# Reshaping a helical minibinder against a nuclear transport factor 2 family protein

A loop tyrosine, together with a phenylalanine and a proline from another loop, formed a largely nonpolar patch on the target, a nuclear transport factor 2 family protein from Rhodobacterales. The site also included an alanine-rich helix, a pair of acidic residues and several hydrophobic side chains on strands. The binder was a helical miniprotein of 66 residues.

Target sequence: MTHPLPAPIAGYIEEDNAGGDTARWFAEDAEVRDEGSTHEGREAIATWKRAAHAAYDYRSAVTGVEPGAAEGQLIVTCHVTGSFPGGEVMLRYRFTLDDGLIARLEIAP

Starting binder sequence: SSSEEREELARILKRIYARLTRLSMKLARRRAASGGDDDDEGRVIDDLIERLVEIRRAIEELIDSL

A model of the two together, with the target as the first chain:
Amino acid sequence: MTHPLPAPIAGYIEEDNAGGDTARWFAEDAEVRDEGSTHEGREAIATWKRAAHAAYDYRSAVTGVEPGAAEGQLIVTCHVTGSFPGGEVMLRYRFTLDDGLIARLEIAP
Amino acid sequence: SSSEEREELARILKRIYARLTRLSMKLARRRAASGGDDDDEGRVIDDLIERLVEIRRAIEELIDSL
């Protein structure tokens, strides 16, 4: 691990790769935007992740980290590989941190 | 020149490929949530995923030909 990621982001990626519940890394009223859908709150976020883990195996490897446009924002680039159709994709994860937790996550290619 | 045109086309094709991969991932999650093979939505989703696999393969061949 050579990328200095804030603890909630590193914890999210590690737990997601382990197939576990990632919700604790998010603020209680956090928001995830992915594939045109919005998931609000820890319960919806946990449901979103359970659906992904139920559908395919995958692993995200961080390939880049850069500051985002807003304060408290980081853009993390991941190479995602797995059993989904196509087997790999490069994704950009735009994290907004607040008070040591993830307040917002936007995922796009 | 033709090198610049090939690089631009490759970027476009790779972007399309990535978006099709994300659509396939979304369909796979929806399929898993439906719970079985015995309804019409499941069959439509399976057909769509198969077609997307074919399209992505064709795009790979085009990229390789550049």

All structures and changes in binding described here were predicted, not measured. Each step was made on the best design so far, called the reference, and compared with it.

## Step 1: A28N, A32G and R56I

On the binder's first helix, A28 rested against the target's Y56, and A32 against its A55. On the second helix, R56 lay on target P85 and hydrogen-bonded to its backbone. Replacing all three was predicted to impair binding, so the starting design remained the reference.

The variant could not be placed reliably on the target. Asparagine and glycine favor helices less than alanine does, and an isoleucine side chain cannot donate a hydrogen bond, so any of the three may have contributed.

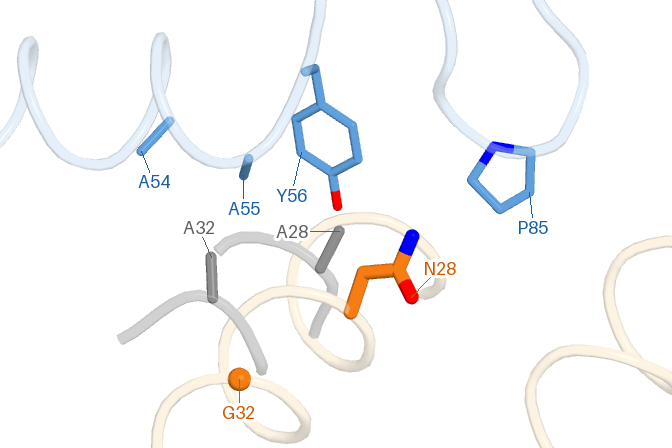
A28N and A32G, with old side chains in gray, new ones in orange and target residues A54, A55, Y56 and P85 in blue. Throughout, dashed lines are the polar contacts of just the one model drawn; the text follows the consensus of the predictions, so the two can differ.

## Step 2: T21N

T21, on the binder's first helix, sat against the target's F84 and V89. With asparagine there, the modelled interaction became much weaker, and the substitution was dropped.

No dependable arrangement of the complex emerged. Asparagine lacks threonine's methyl group, and its amide probably paid a price for shedding water beside these hydrophobic residues.

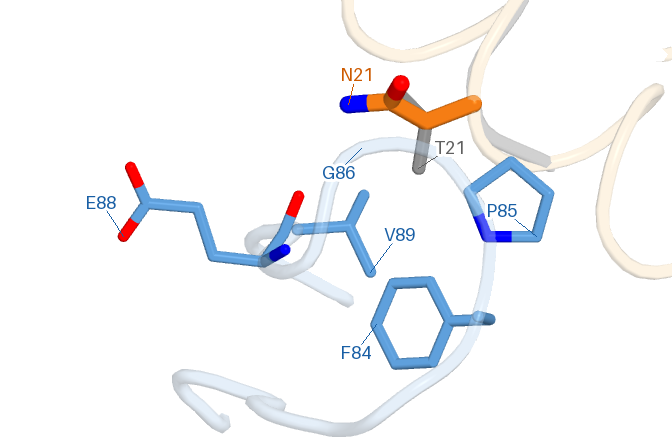
T21N overlaid on the reference pose, near target F84, P85 and V89.

## Step 3: R22P

The binder's R22 formed salt bridges with target D34 and E35 while lying along E35, L91 and P109. The proline variant was expected to be a far weaker binder and was set aside.

Its position on the target was uncertain. Proline has no backbone amide hydrogen, so it probably distorted the first helix as well as removing arginine's charge and reach.

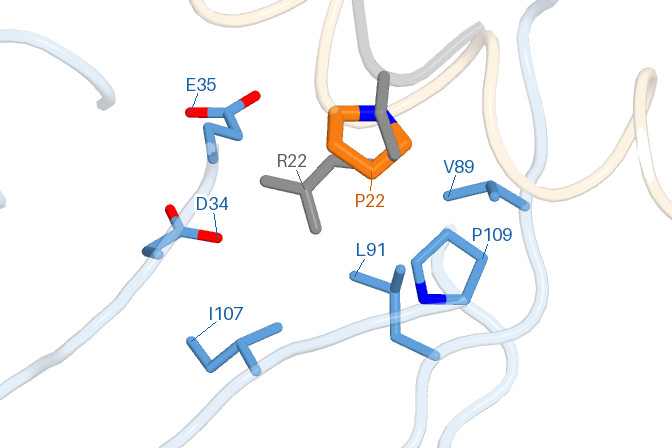
R22P overlaid on the reference pose, near target D34, E35, L91 and P109.

## Step 4: R19N, R22Y, S24R and R29E

Along the first helix, R19 grazed target P109, R22 paired with the two acids, and S24 rested on target P85. R29 formed a salt bridge with the target's E35, hydrogen-bonded to its Y56 and lay across A51, A52, A55 and Y56. Together, the substitutions were predicted to impair binding severely, and none was kept.

The new contacts could not be established. Glutamate at position 29 may have been repelled by the target's acids, but its effect could not be separated from the others.

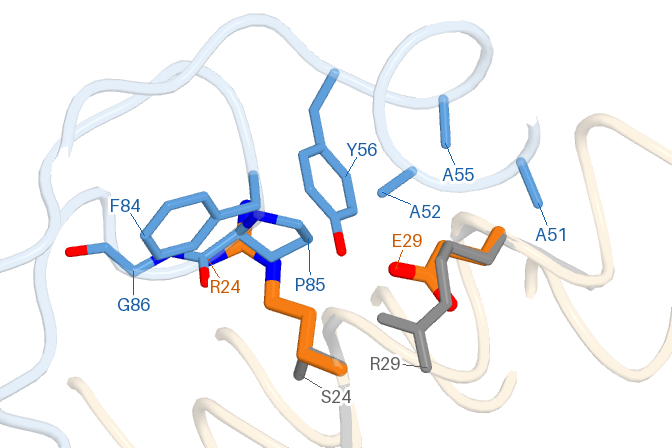
R29E and S24R overlaid on the reference pose, near target A51, A52, Y56 and P85.

## Step 5: R29N

This step changed only the binder's R29, which had linked the target's alanine-rich helix, Y56 and E35. The modelled interaction weakened sharply, and arginine stayed.

The variant had no trustworthy binding geometry. Asparagine is short and neutral, so it probably could neither cover the alanines nor replace the salt bridge.

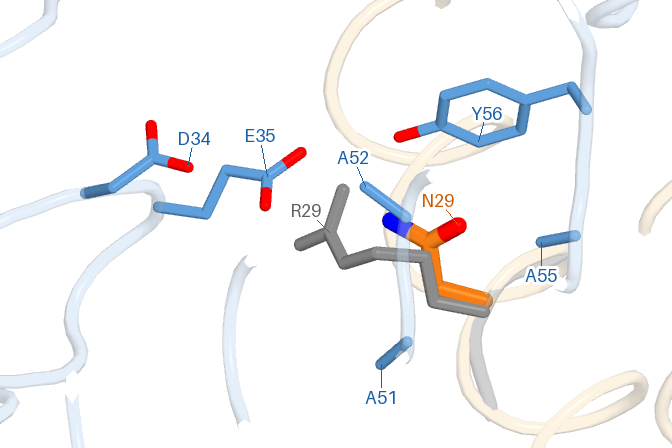
R29N overlaid on the reference pose, near target E35, A51, A52, A55 and Y56.

## Step 6: R22M

Methionine replaced the binder's R22, which had paired with target D34 and E35 and touched L91 and P109. This was predicted to improve binding, and the variant became the reference.

M22 kept contact with the target's E35, L91 and P109 and added I107 and A108. The charges also rearranged: binder R19 took up a salt bridge with target E35, while binder R29 switched from E35 to D34. A flexible nonpolar chain apparently suited these strand residues better, and other arginines could serve the acids. A residue that makes salt bridges is therefore not necessarily the best occupant of its position.

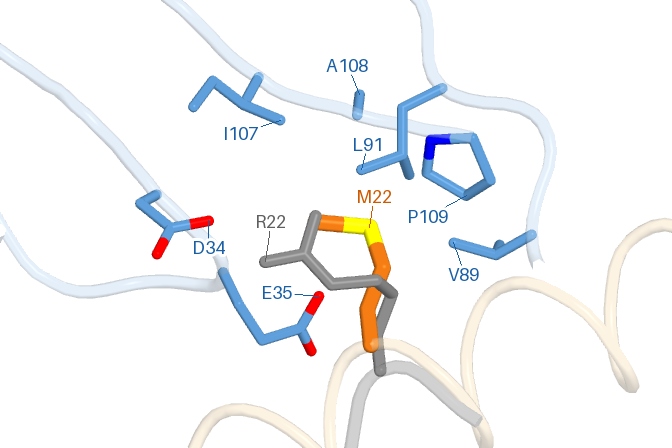
R22M beside target E35, L91, I107, A108 and P109.

## Step 7: A28G

Glycine removed the methyl group with which binder A28 met target Y56. The result was expected to be a weaker binder and was not carried forward.

G28 only brushed the target's A55 and Y56. Binder S24 gained a backbone hydrogen bond to Y56, but binder R29 lost both its hydrogen bond and its packing there. A looser fit around the tyrosine, perhaps with a less stable helix, was the likely cause.

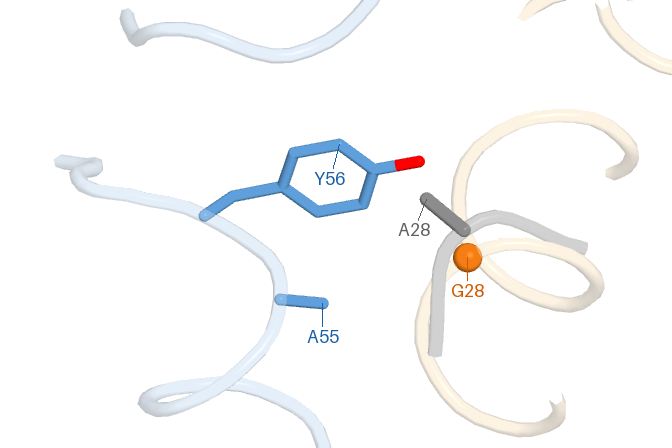
A28G beside target A55 and Y56.

## Step 8: M25A

M25, on the binder's first helix, touched both Y56 and F84 of the target. Shortening it to alanine made the modelled interaction far weaker, so methionine was retained.

No reliable complex was obtained. Alanine favors helices, which suggests that the trouble was empty space left beside the two aromatic rings.

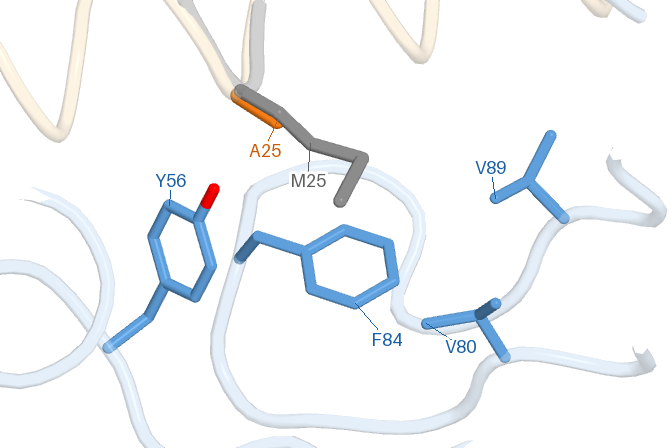
M25A overlaid on the reference pose, near target Y56, V80, F84 and V89.

## Step 9: M22W, L23R, M25I and K26Y

Binder M22 lay on the target patch around L91 and I107, L23 had no steady partner, and M25 met the aromatic pair. Binder K26 rested on target E35 and hydrogen-bonded to its backbone and to S37. The combination was predicted to impair binding greatly and was discarded.

The variant's placement was unresolved. Large rings at positions 22 and 26 may have crowded the interface, or branched isoleucine may have lacked methionine's reach.

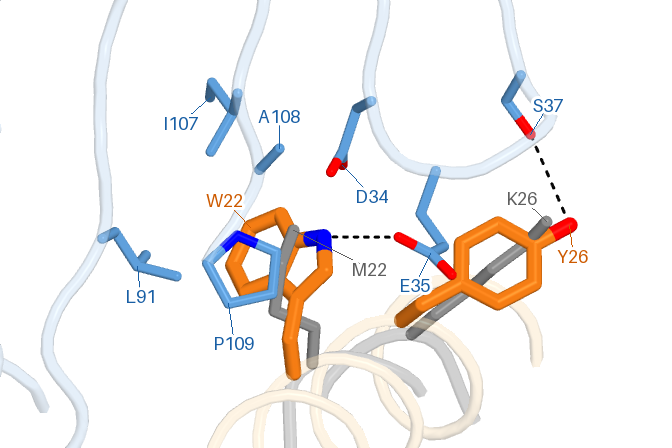
M22W and K26Y beside target E35, S37, L91, I107 and P109.

## Step 10: T21D

Aspartate took the place of binder T21, against target F84 and V89. This variant was expected to be a much weaker binder, leaving the reference unchanged.

As with asparagine, no convincing pose was found. The shared result suggested that this hydrophobic spot disfavored a strongly polar group, whether charged or neutral.

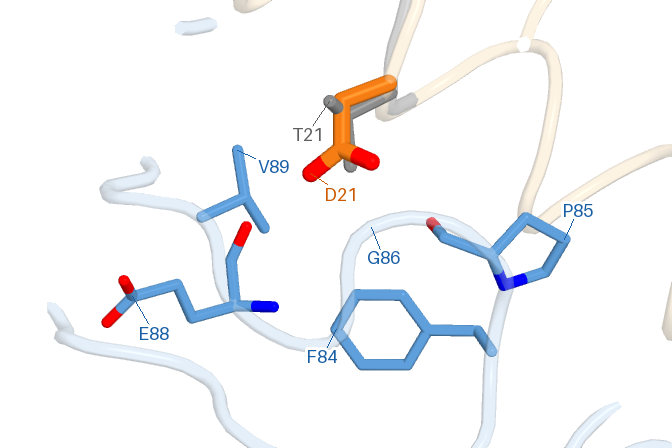
T21D overlaid on the reference pose, near target F84, E88 and V89.

## Step 11: R19I, T21Y, S24Y and A32Y

Binder R19 paired with target E35 and touched P109. T21 met the target's F84 and V89, S24 its P85, and A32 its A55. With all four replaced, the modelled interaction became far weaker, and the set was rejected.

Its contacts were too uncertain to interpret. Three tyrosines in place of small residues may have held the helix away from the target, and isoleucine could not have kept the salt bridge.

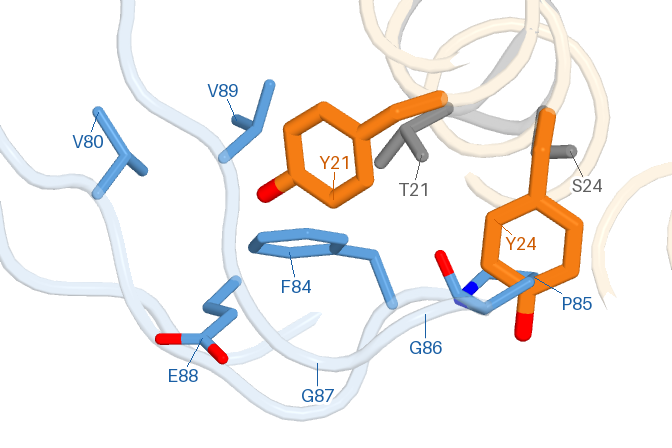
T21Y and S24Y overlaid on the reference pose, near target F84, P85 and V89.

## Step 12: A18P, T21V and R29Y

Binder A18 touched target P109, and T21 sat on the target's F84 and V89. Binder R29 engaged target D34, Y56 and the helical alanines. These substitutions were predicted to impair binding heavily, and the reference stood.

The model gave no clear placement. A proline within the helix and the loss of arginine were both plausible causes, so the step said little about the conservative valine at position 21.

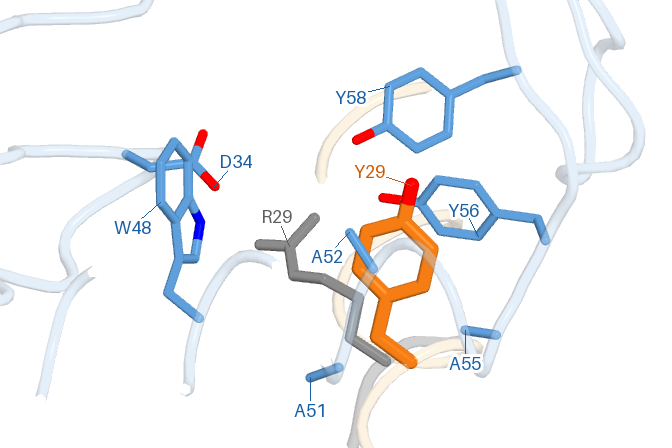
R29Y overlaid on the reference pose, near target D34, W48, A52 and Y56.

## Step 13: M25E

Glutamate replaced the binder's M25 beside target Y56 and F84. The modelled interaction was much weaker, and methionine again stayed.

The variant could not be positioned with confidence. Glutamate has nearly methionine's length but is costly to bury. Taken with M25A, this suggested that the position needed both reach and nonpolar character.

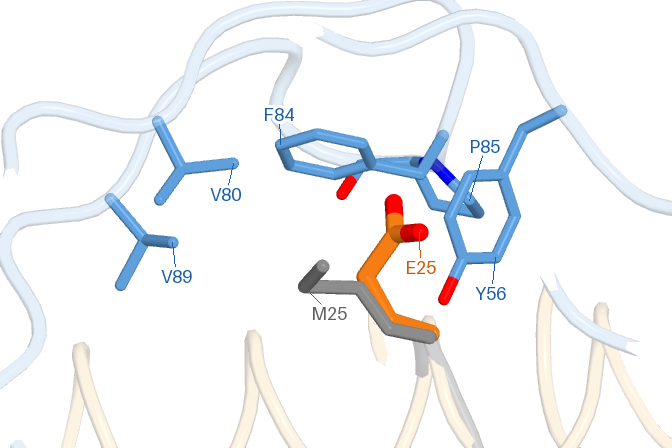
M25E overlaid on the reference pose, near target Y56, F84 and V89.

## Step 14: L23K, R56Q and E60Q

Neither L23 on the binder's first helix nor E60 on its second had a steady target contact, while binder R56 leaned on target P85. The variant was expected to be a stronger binder and became the reference.

K23 lay against target E35 and formed a salt bridge with it, whereas Q56 and Q60 made no lasting contact. The new charge pair was the most visible explanation, although lysine was never tested alone.

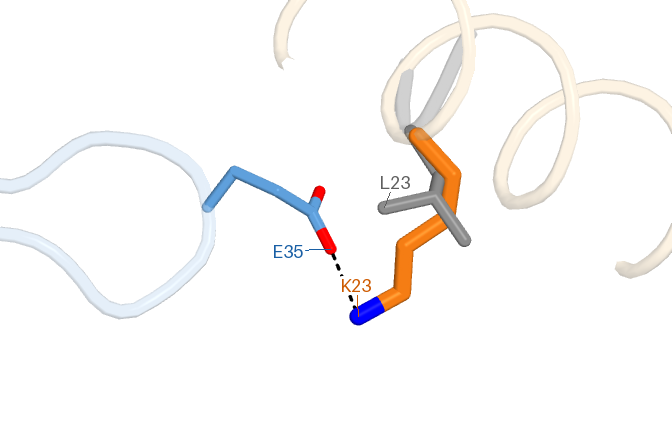
L23K beside target E35.

## Step 15: A28Q

Glutamine lengthened the side chain at binder position 28, where alanine had touched target Y56. The substitution was predicted to improve binding and was carried forward.

Q28 reached both Y56 and F84 of the target, although binder I49 lost its packing against target P85. Glutamine's methylene groups can rest on aromatic rings while its amide stays near water. Considered alongside A28G, this suggested a benefit from covering more of the aromatic patch.

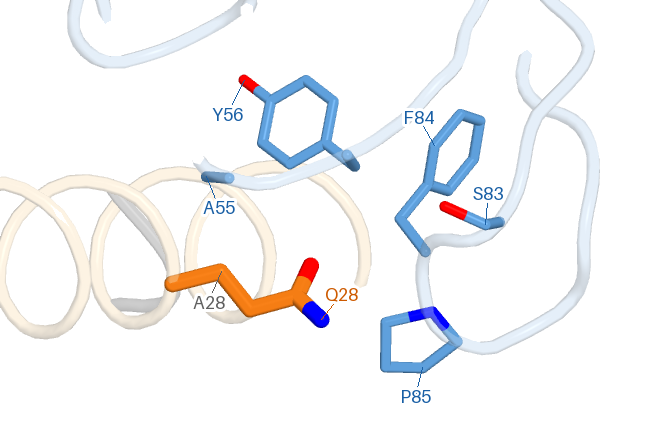
A28Q beside target A55, Y56, F84 and P85.

## Step 16: R15Y, S24A, A32V and A33L

On the first helix, R15 skimmed target P109, S24 met target P85, and A32 by now touched target A54 and A55. Binder A33 had no steady partner. The modelled interaction got stronger, and all four substitutions entered the reference.

Y15 settled against the target's P109 and L33 against its A51, while A24 and V32 kept their predecessors' partners. Binder R29 also gained contact with target W48. Added nonpolar contact at both ends of the interface probably helped, as aromatic rings often pack well on proline, but no single substitution could be credited.

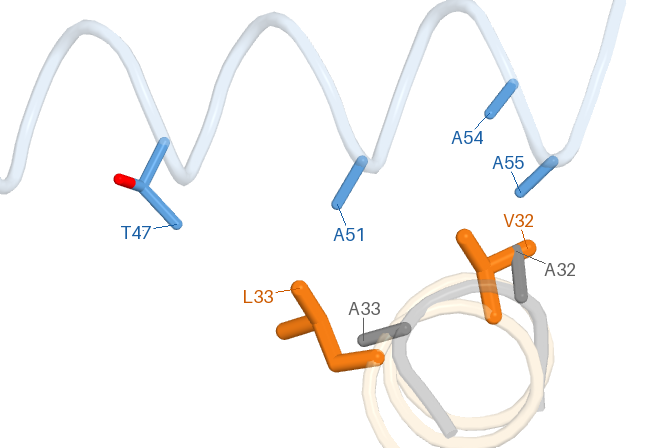
A32V and A33L beside target T47, A51, A54 and A55.

## Step 17: M22W, L33F, I49L and Q56E

Binder M22 contacted the target's L91, I107, A108 and P109, and L33 its A51. On the second helix, I49 and Q56 made only glancing contact with target P85. This variant was expected to be a weaker binder and was not kept.

W22 held the same partners except A108, and F33 touched target T47 as well as A51. L49 had no steady contact, and E56 grazed target P85 and G86. The binder's Y15, K26 and R29 lost their packing on target P109, E35 and W48, respectively. The larger rings may have nudged the helix out of position, though the four effects were not separated.

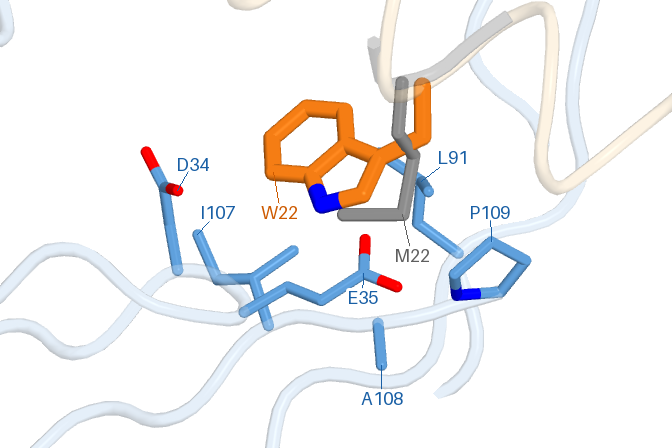
M22W beside target L91, I107, A108 and P109.

## The resulting design

The best design came from step 16 and carried R15Y, R22M, L23K, S24A, A28Q, A32V, A33L, R56Q and E60Q. It was expected to be a far stronger binder than the starting design, and its interface was modelled with confidence. The first helix supplied nearly all the contact, with V53 on the second resting against target P85.

Final binder sequence: SSSEEREELARILKYIYARLTMKAMKLQRRRVLSGGDDDDEGRVIDDLIERLVEIQRAIQELIDSL

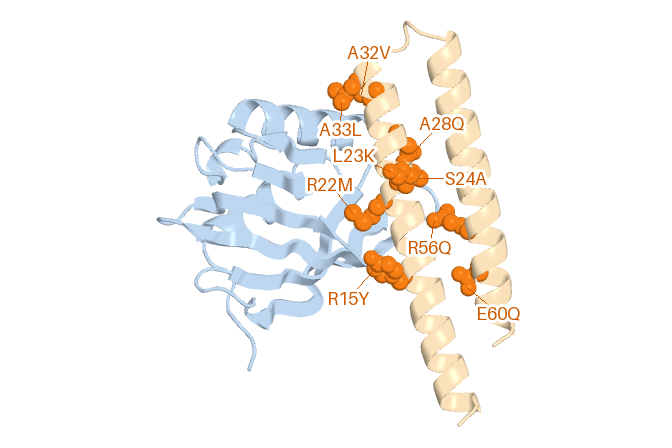
The whole final complex, with the target in pale blue, the binder in pale orange and side chains that differ from the start as orange spheres.

## What this target wants from a binder

The predictions favored a helix anchored by T21, M25 and R29, where every single substitution tried was very costly. That meant a small, partly nonpolar residue against target F84 and V89, a long hydrophobic one against Y56 and F84, and an arginine spanning the helical alanines, Y56 and D34.

Around this core, they favored methionine at binder position 22 for the target's hydrophobic strand residues, and glutamine at 28 for its aromatic pair. Positive side chains at 19, 23 and 26 surrounded target E35. Tyrosine at 15, alanine at 24 and aliphatic residues at 32 and 33 were supported only as a group.

The predictions disfavored proline or glycine in the contact helix, asparagine or aspartate at 21, a short or charged residue at 25, and loss of arginine at 29. Large aromatic residues in the middle of the interface, including tryptophan at 22, also looked best avoided, although they were tried only alongside other substitutions.